A binder for this site on a DUF4160 domain-containing protein from Pseudomonadota faced a mixed chemical problem. Nonpolar and aromatic side chains lay beside carboxylates and the exposed backbone of loops, so covering the greasy parts also meant accommodating polar groups that would otherwise face water. The binder was an antibody Fv. Its structures and binding effects were all computed rather than measured, and could be mistaken.

Target sequence: MARVHTIGKTIITVYANDHLPPHFHIVHPDFEALIVIEDFSVYAGDLKGPAGRSAIEWARANVAEIKAEWNRVNPRYPVK

Starting Fv: VH: QVQLQESGPGLVKPSETLSLTCTVSGFSSSSYYVHWVRQAPGKGLEWLGVIESDRRTDYNTPFTSRLTISVDTSKNQFSLKLSSVTAADTAVYYCARALHYTIMHWGQGTLVTVSS VL: EIVLTQSPDFQSVTPKEKVTITCRASQSVSAVLHWYQQKPDQSPKLLIKHASILVSGIPSRFSGSGSGTDFTLTINSLEAEDAATYYCQQGYGLPVTFGQGTKLEIK

Here is the predicted structure of the unmutated complex.
Amino acid sequence: MARVHTIGKTIITVYANDHLPPHFHIVHPDFEALIVIEDFSVYAGDLKGPAGRSAIEWARANVAEIKAEWNRVNPRYPVK
Amino acid sequence: QVQLQESGPGLVKPSETLSLTCTVSGFSSSSYYVHWVRQAPGKGLEWLGVIESDRRTDYNTPFTSRLTISVDTSKNQFSLKLSSVTAADTAVYYCARALHYTIMHWGQGTLVTVSS
Amino acid sequence: EIVLTQSPDFQSVTPKEKVTITCRASQSVSAVLHWYQQKPDQSPKLLIKHASILVSGIPSRFSGSGSGTDFTLTINSLEAEDAATYYCQQGYGLPVTFGQGTKLEIK
């Protein structure tokens, strides 16, 4: 697990040796969700409230950093 | 609210196959990791395996020859089959929902006793 | 396989005291370590995920810390309802593994 960013109690992170599709995690005390990097759809879990919205807003604005981390720890499945 | 309920026979004879069903409800998104974990009376938690909604499975090494985990997505039902059981397989069996390998929601568990 | 070793195995504690439970991993699990509470005849309940994130609905007297191989669960002011067995769990690598458990009883 490689922490990409933290917003208050919310952590944006990427796991090594993970499965397709390429995705990242949003981890919060109230929720956890796996978000597809390509289209930002929810692969699994749920996003809740302002914390979920803030995490998604940050992630969209900083998707290049998320992609870089995914590629570093999941080199079998690179994203462009 | 995610809810999981294990069901199946409470008594299984040695050498037979233990067969359990886990029904999952109350979820709001597509992909789930469903884990099976067991606990022998008075003992700790032992991980058996996991299945994703795309049917990929991973089994704990001691069980690879005896364990099958499967899913019927039309019924939101997950199944566990453990063949060739012995008294050592007597335990409470849990199904649990996870996001990746963070196990979040546990069923109530069902006791399976292996006895003649 | 990543082995998790908890300490202590058992502890009898007085209400309102601070309790510390440790979990040591045989190799780094980064921060992918979770804590569960299991009361008699009940299913495990997730308390803390990713080493330090307190799950909503869990009392604030519970906290977690650590990274790598050494992790701690703390109960800052023990209450009678906290009598239970506590397990750590790593989700960093397969197979998923649990610690052997720590049983807390109230004196």

Numbering ran sequentially along each chain, without an antibody numbering scheme. At the start, the light chain covered target M1, Y15, V27 and P29, the heavy chain reached target H19 and the loop from Y43 to D46, and both met at target E32. Each mutant was compared with the parent, meaning the best design up to that point.

When heavy-chain Y33Q and light-chain I53V were introduced, the predicted verdict for binding was improvement. In CDR-L2, valine kept isoleucine's contacts with target V27 and P29 but gave up I11. In CDR-H1, tyrosine had only grazed target H19 and L34, and glutamine found no lasting partner. Heavy-chain S29 and R56 also lost hydrogen bonds, so the contacts did not explain the gain. This mutant became the parent.

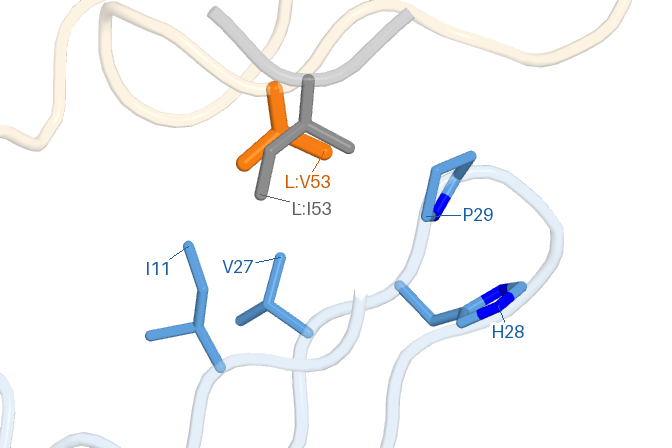
Light-chain I53V is shown beside target I11, V27 and P29, with the old side chain gray, the new one orange and the target residues blue. Dashes in these pictures mark polar contacts in a single prediction; only those that persist from model to model count as bonds in the text.

For the mutant with light-chain H50Y and S56I, both in CDR-L2, the computed strength of binding shrank. Tyrosine reproduced histidine's contacts, including hydrogen bonds to target Y15 and E32. Isoleucine kept the backbone bond to target P29 but, lacking a hydroxyl, lost the bond to D30. That loss was a plausible cost, though neither swap was tested alone.

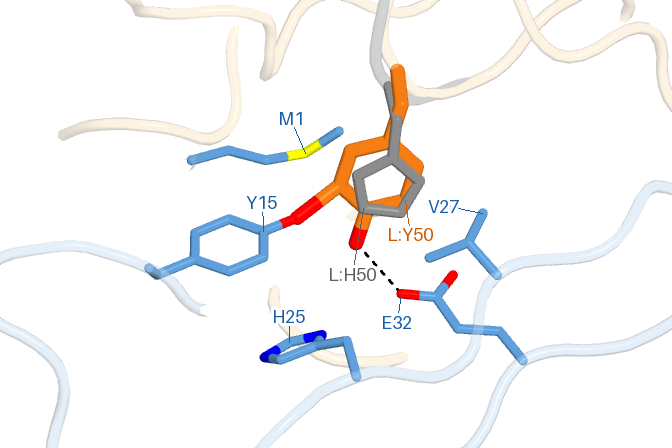
Light-chain H50Y is shown among target M1, Y15, V27 and E32.

Swapped into the parent, heavy-chain L99W and light-chain V55P severely impaired predicted binding. The CDR-H3 leucine had rested against target E32, L34, A44 and G45, and tryptophan kept all but L34. Proline, like valine, merely brushed target P29, while light-chain K49 lost its hydrogen bond to the backbone of target F31. The indole may have been too bulky, or proline may have strained CDR-L2.

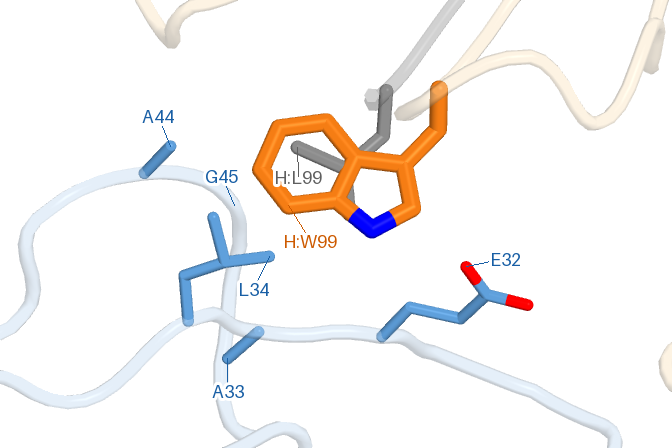
Heavy-chain L99W is shown with target E32, L34, A44 and G45.

Heavy-chain S30Y seemed not to matter for modelled binding. The CDR-H1 serine had hardly reached target G45, whereas tyrosine lay against V42, G45 and D46. Heavy-chain H100 meanwhile lost a hydrogen bond to target H19. The added surface brought no net benefit, and the parent stood.

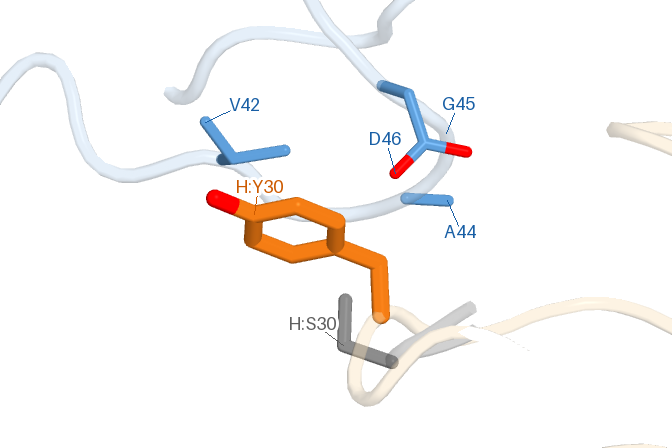
Heavy-chain S30Y is shown beside target V42, G45 and D46.

With heavy-chain T102N and light-chain H50E introduced, the prediction was weaker binding. Asparagine in CDR-H3 formed a hydrogen bond to target E32, which threonine had only skimmed. Glutamate kept target Y15 and V27 and bonded through its backbone to R3, but lost histidine's contacts with M1 and E32. Placing one carboxylate near another was probably unfavorable, although heavy-chain H100 also lost its bonds to target D18 and H19.

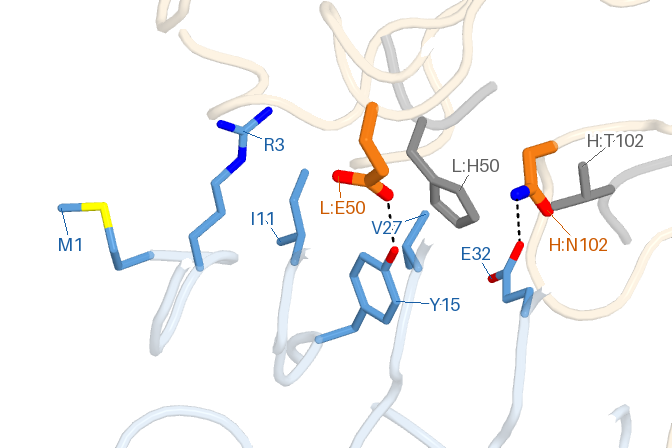
Light-chain H50E and heavy-chain T102N are shown with target R3, Y15, V27 and E32.

For the light-chain A31V and L54E mutant, the predicted strength of binding persisted. Valine touched target M1 as alanine had. Where the CDR-L2 leucine had scarcely met target P29, glutamate settled against it and formed a salt bridge with target K9. Packing lost by heavy-chain H100 and light-chain V32 may have offset this, and neither swap was kept.

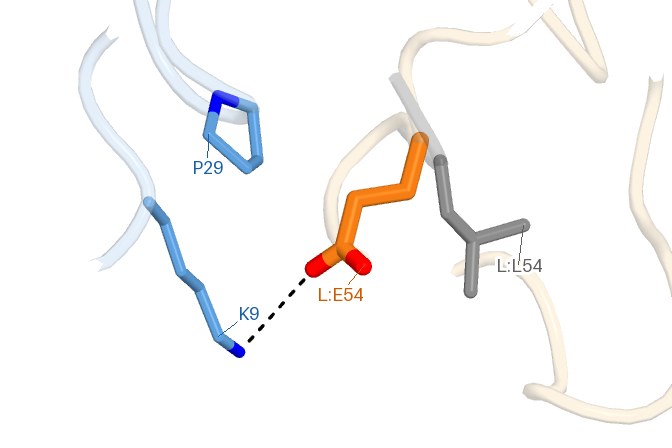
Light-chain L54E is shown beside target K9 and P29.

Placed in the parent, heavy-chain L99K and H100N with light-chain H50M greatly weakened predicted binding. In the parent, heavy-chain L99 and light-chain H50 had both touched target E32, and heavy-chain H100 had hydrogen-bonded to target D18 and H19. The mutant could not be positioned reliably on the target, so there were no new contacts to interpret and no single swap to blame.

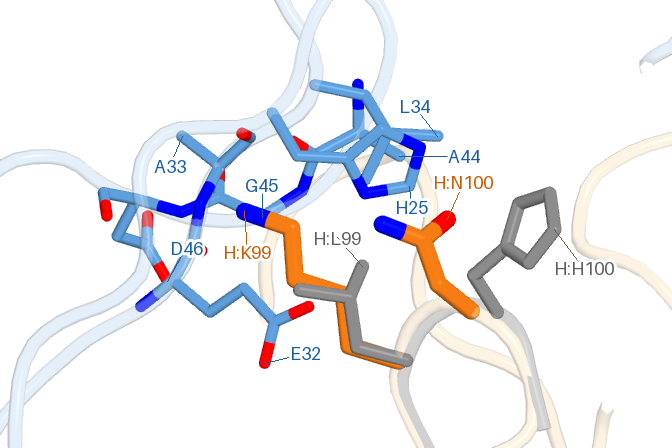
Heavy-chain H100N and L99K are laid onto the parent's pose, near target H25, E32, L34 and D46.

Light-chain S30E and V32L seemed to help modelled binding. In CDR-L1, serine had engaged only target M1, whereas glutamate stretched across M1, Y15 and A16 and hydrogen-bonded to the A16 backbone. Leucine leaned on target Y15 as valine had. Glutamate's longer reach offered an explanation, but the credit belonged to the pair, and both were carried forward.

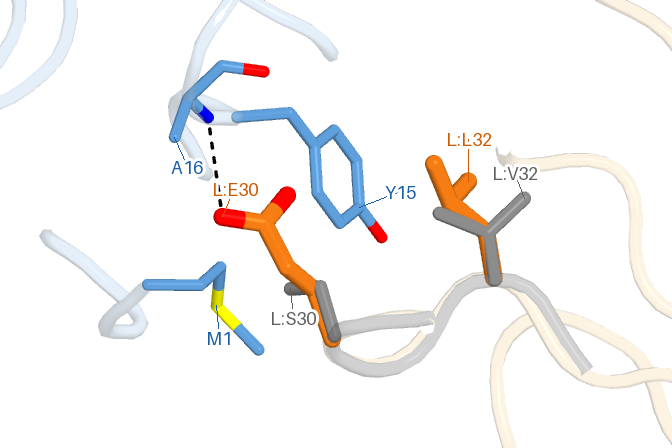
Light-chain S30E and V32L are shown with target M1, Y15 and A16.

When light-chain Y92K was introduced alone, the computed verdict was improvement. The CDR-L3 tyrosine had made only glancing contact with target A16 and N17. Lysine hydrogen-bonded to the A16 backbone, and heavy-chain Y32 gained packing against target D46. A flexible donor apparently suited this exposed backbone better than a rigid ring, and lysine joined the parent.

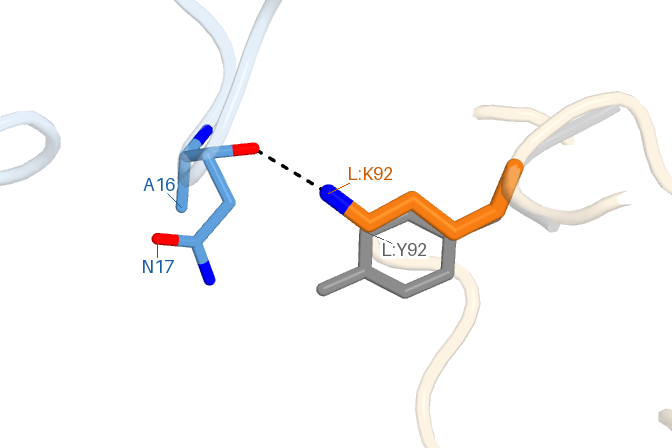
Light-chain Y92K is shown beside target A16 and N17.

For the mutant with heavy-chain L99Y and light-chain A31L, expected binding strength fell sharply. Tyrosine hydrogen-bonded to target D46 but abandoned leucine's packing with E32, L34 and A44, while heavy-chain Y32 lost its hold on target G45 and D46. The new light-chain leucine made fuller contact with target Y15 than alanine had. As with tryptophan, the result suggested that heavy-chain position 99 had little room for a ring, though both aromatics came with another swap.

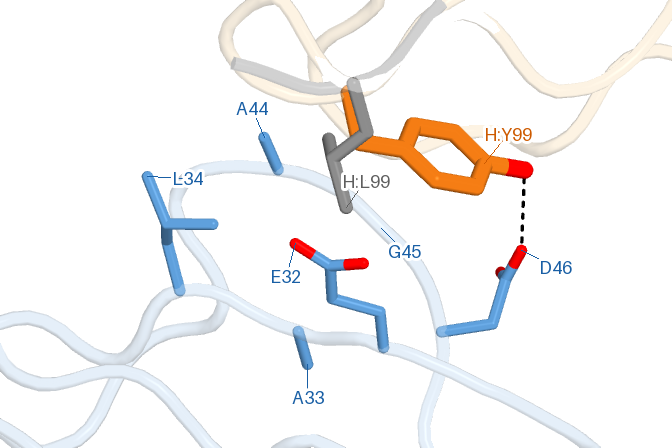
Heavy-chain L99Y is shown among target E32, L34, A44, G45 and D46.

Swapped into the parent, heavy-chain H100S and light-chain E30S impaired computed binding. The heavy-chain serine retained target L34 but lost histidine's bond to D18 and its packing with H25. The light-chain serine lost glutamate's bond to target A16 and only grazed M1 and Y15. Either shortened side chain could have been responsible.

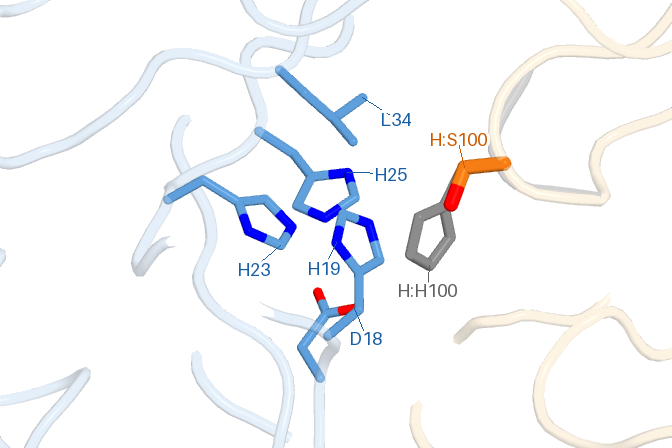
Heavy-chain H100S is shown with target D18, H19, H25 and L34.

Heavy-chain Y32N with light-chain E30M seemed to hurt predicted binding badly. Tyrosine had covered target G45 and D46 and hydrogen-bonded to the latter, whereas asparagine held nothing consistently. Methionine still lay against target Y15 and A16 but lost M1 and glutamate's bond to the A16 backbone, which light-chain K92 also released. Loosening two separate patches at once probably accounted for the size of the drop.

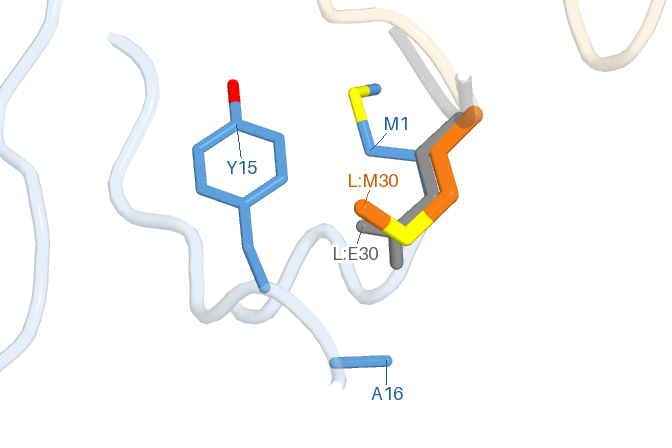
Light-chain E30M is shown beside target M1, Y15 and A16.

When heavy-chain Q33A and S53P were introduced, the predicted verdict was essentially no change. Neither position, in CDR-H1 and CDR-H2 respectively, engaged the target steadily before or after. Heavy-chain H100 traded target D18, H25 and L34 for H19 at no evident cost, and the parent was retained.

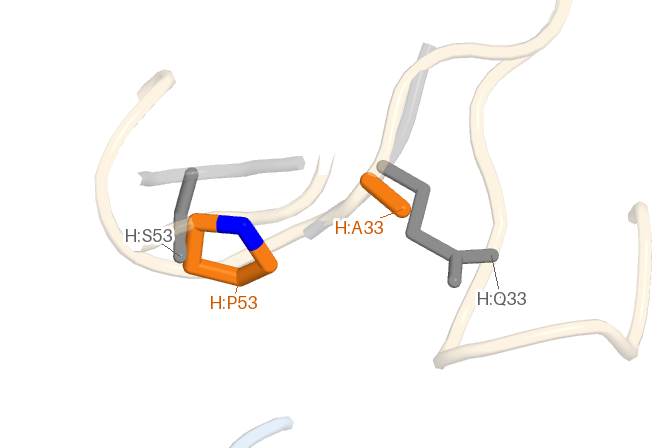
Heavy-chain Q33A and S53P are shown with no target residue near enough to be drawn.

For the heavy-chain L99V mutant, the modelled strength of binding held about level. Valine kept target E32, A44 and G45 and let go of L34, while heavy-chain T102 gained packing and a hydrogen bond with target E32. Heavy-chain H100 exchanged target D18 and H25 for H19. A smaller aliphatic side chain thus appeared sufficient, but the parent kept its leucine.

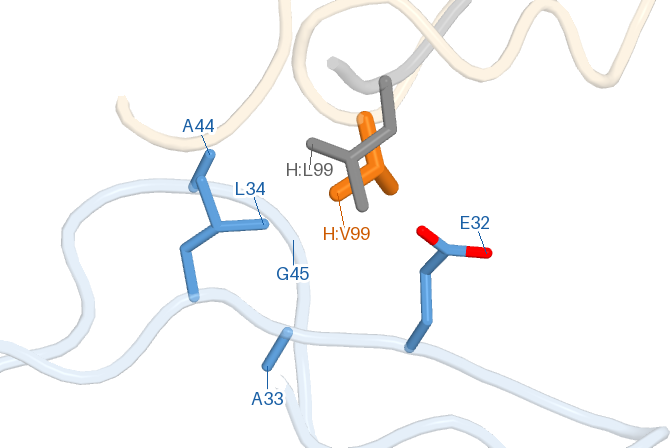
Heavy-chain L99V is shown with target E32, L34, A44 and G45.

Placed in the parent, heavy-chain H100G with light-chain E30S and V55L strongly impaired predicted binding. Glycine lost histidine's contacts with target D18 and H25 and scarcely reached L34. Serine replaced glutamate's broad contact with just a hydrogen bond to the backbone of target M1. Leucine, like valine, only skirted target P29, but light-chain K49 and S56 each lost an interaction. The damage may have been cumulative, perhaps compounded by a more flexible CDR-H3.

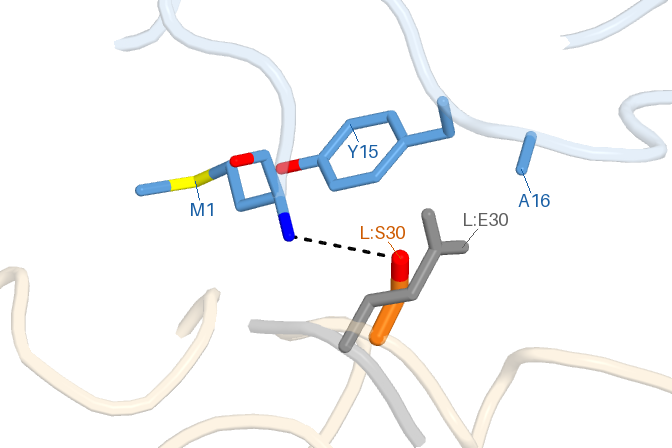
Light-chain E30S is shown beside target M1, Y15 and A16.

Heavy-chain E52R and H100P seemed to make little difference to computed binding. The CDR-H2 position had no stable target partner with either charge. Proline kept target L34 while losing D18 and H25, much as serine had. Histidine therefore looked replaceable, suggesting that light-chain E30S had contributed to the earlier losses that accompanied it. The parent stayed unchanged.

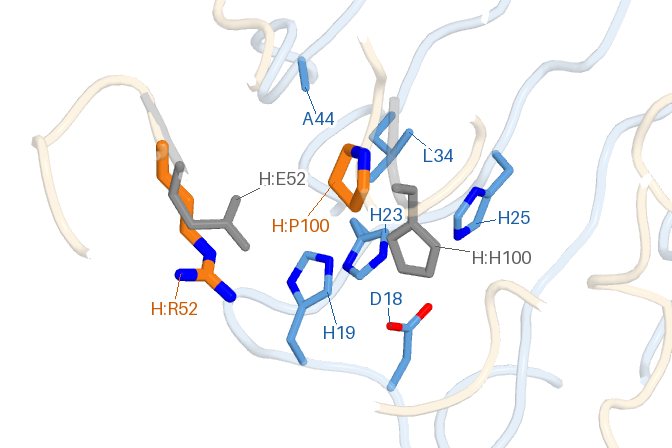
Heavy-chain H100P and E52R are shown with target D18, H19, H25 and L34.

When heavy-chain Q33A, L99V and M104D were introduced together, the predicted verdict was improvement. Valine again kept target E32, A44 and G45 without L34, and heavy-chain T102 again bonded to target E32. Heavy-chain S31 gained a backbone-to-backbone hydrogen bond with target G45. Heavy-chain positions 33 and 104 had no lasting target contact before or after. Since Q33A and L99V had appeared in neutral mutants, M104D or the combination may have acted indirectly, perhaps by shaping CDR-H3.

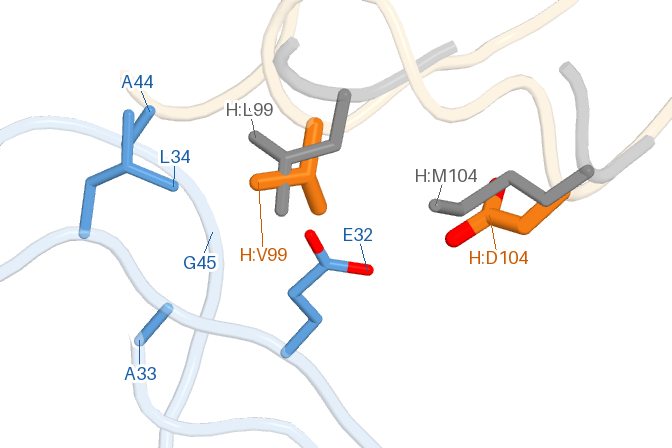
Heavy-chain L99V and M104D are shown with target E32, L34, A44 and G45.

That mutant was the best of the series and was predicted to bind far better than the start. It carried heavy-chain Y33A, L99V and M104D, and light-chain S30E, V32L, I53V and Y92K, and its interface was modelled with confidence.

Final Fv: VH: QVQLQESGPGLVKPSETLSLTCTVSGFSSSSYAVHWVRQAPGKGLEWLGVIESDRRTDYNTPFTSRLTISVDTSKNQFSLKLSSVTAADTAVYYCARAVHYTIDHWGQGTLVTVSS VL: EIVLTQSPDFQSVTPKEKVTITCRASQSVEALLHWYQQKPDQSPKLLIKHASVLVSGIPSRFSGSGSGTDFTLTINSLEAEDAATYYCQQGKGLPVTFGQGTKLEIK

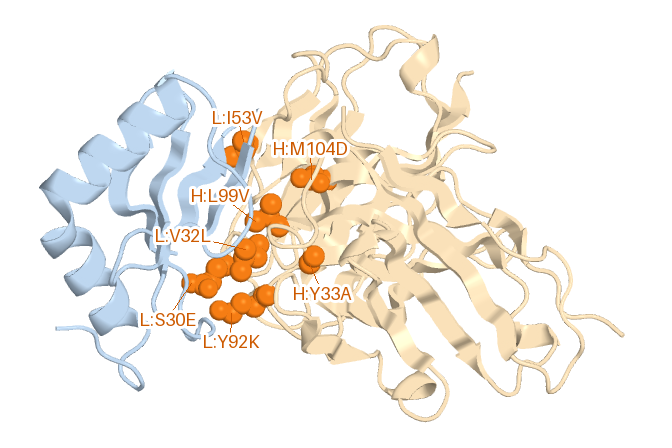
The whole final complex is shown with the target pale blue, the binder pale orange and the side chains that differ from the start as orange spheres.

The predictions favored a binder that surrounded target E32 with complementary partners: a salt bridge from light-chain framework residue K49, hydrogen bonds from light-chain H50 and heavy-chain T102, and a compact aliphatic side chain at heavy-chain 99. At target Y15 and A16, they favored long polar side chains able to reach the backbone, namely light-chain E30 and K92, beside nonpolar L32. Light-chain V53 covered target V27 and P29, the hydroxyl of light-chain S56 served target D30, and the ring of heavy-chain Y32 lay over target G45 and D46.

Although the evidence came from combined swaps, the predictions argued against an aromatic or lysine at heavy-chain 99, replacing light-chain H50 or E30, and removing the ring of heavy-chain Y32 or the hydroxyl of light-chain S56. Extra contacts at heavy-chain 30 and light-chain 54 earned no predicted gain, so fitting the size and polarity of the main contacts appeared to matter more than covering additional surface.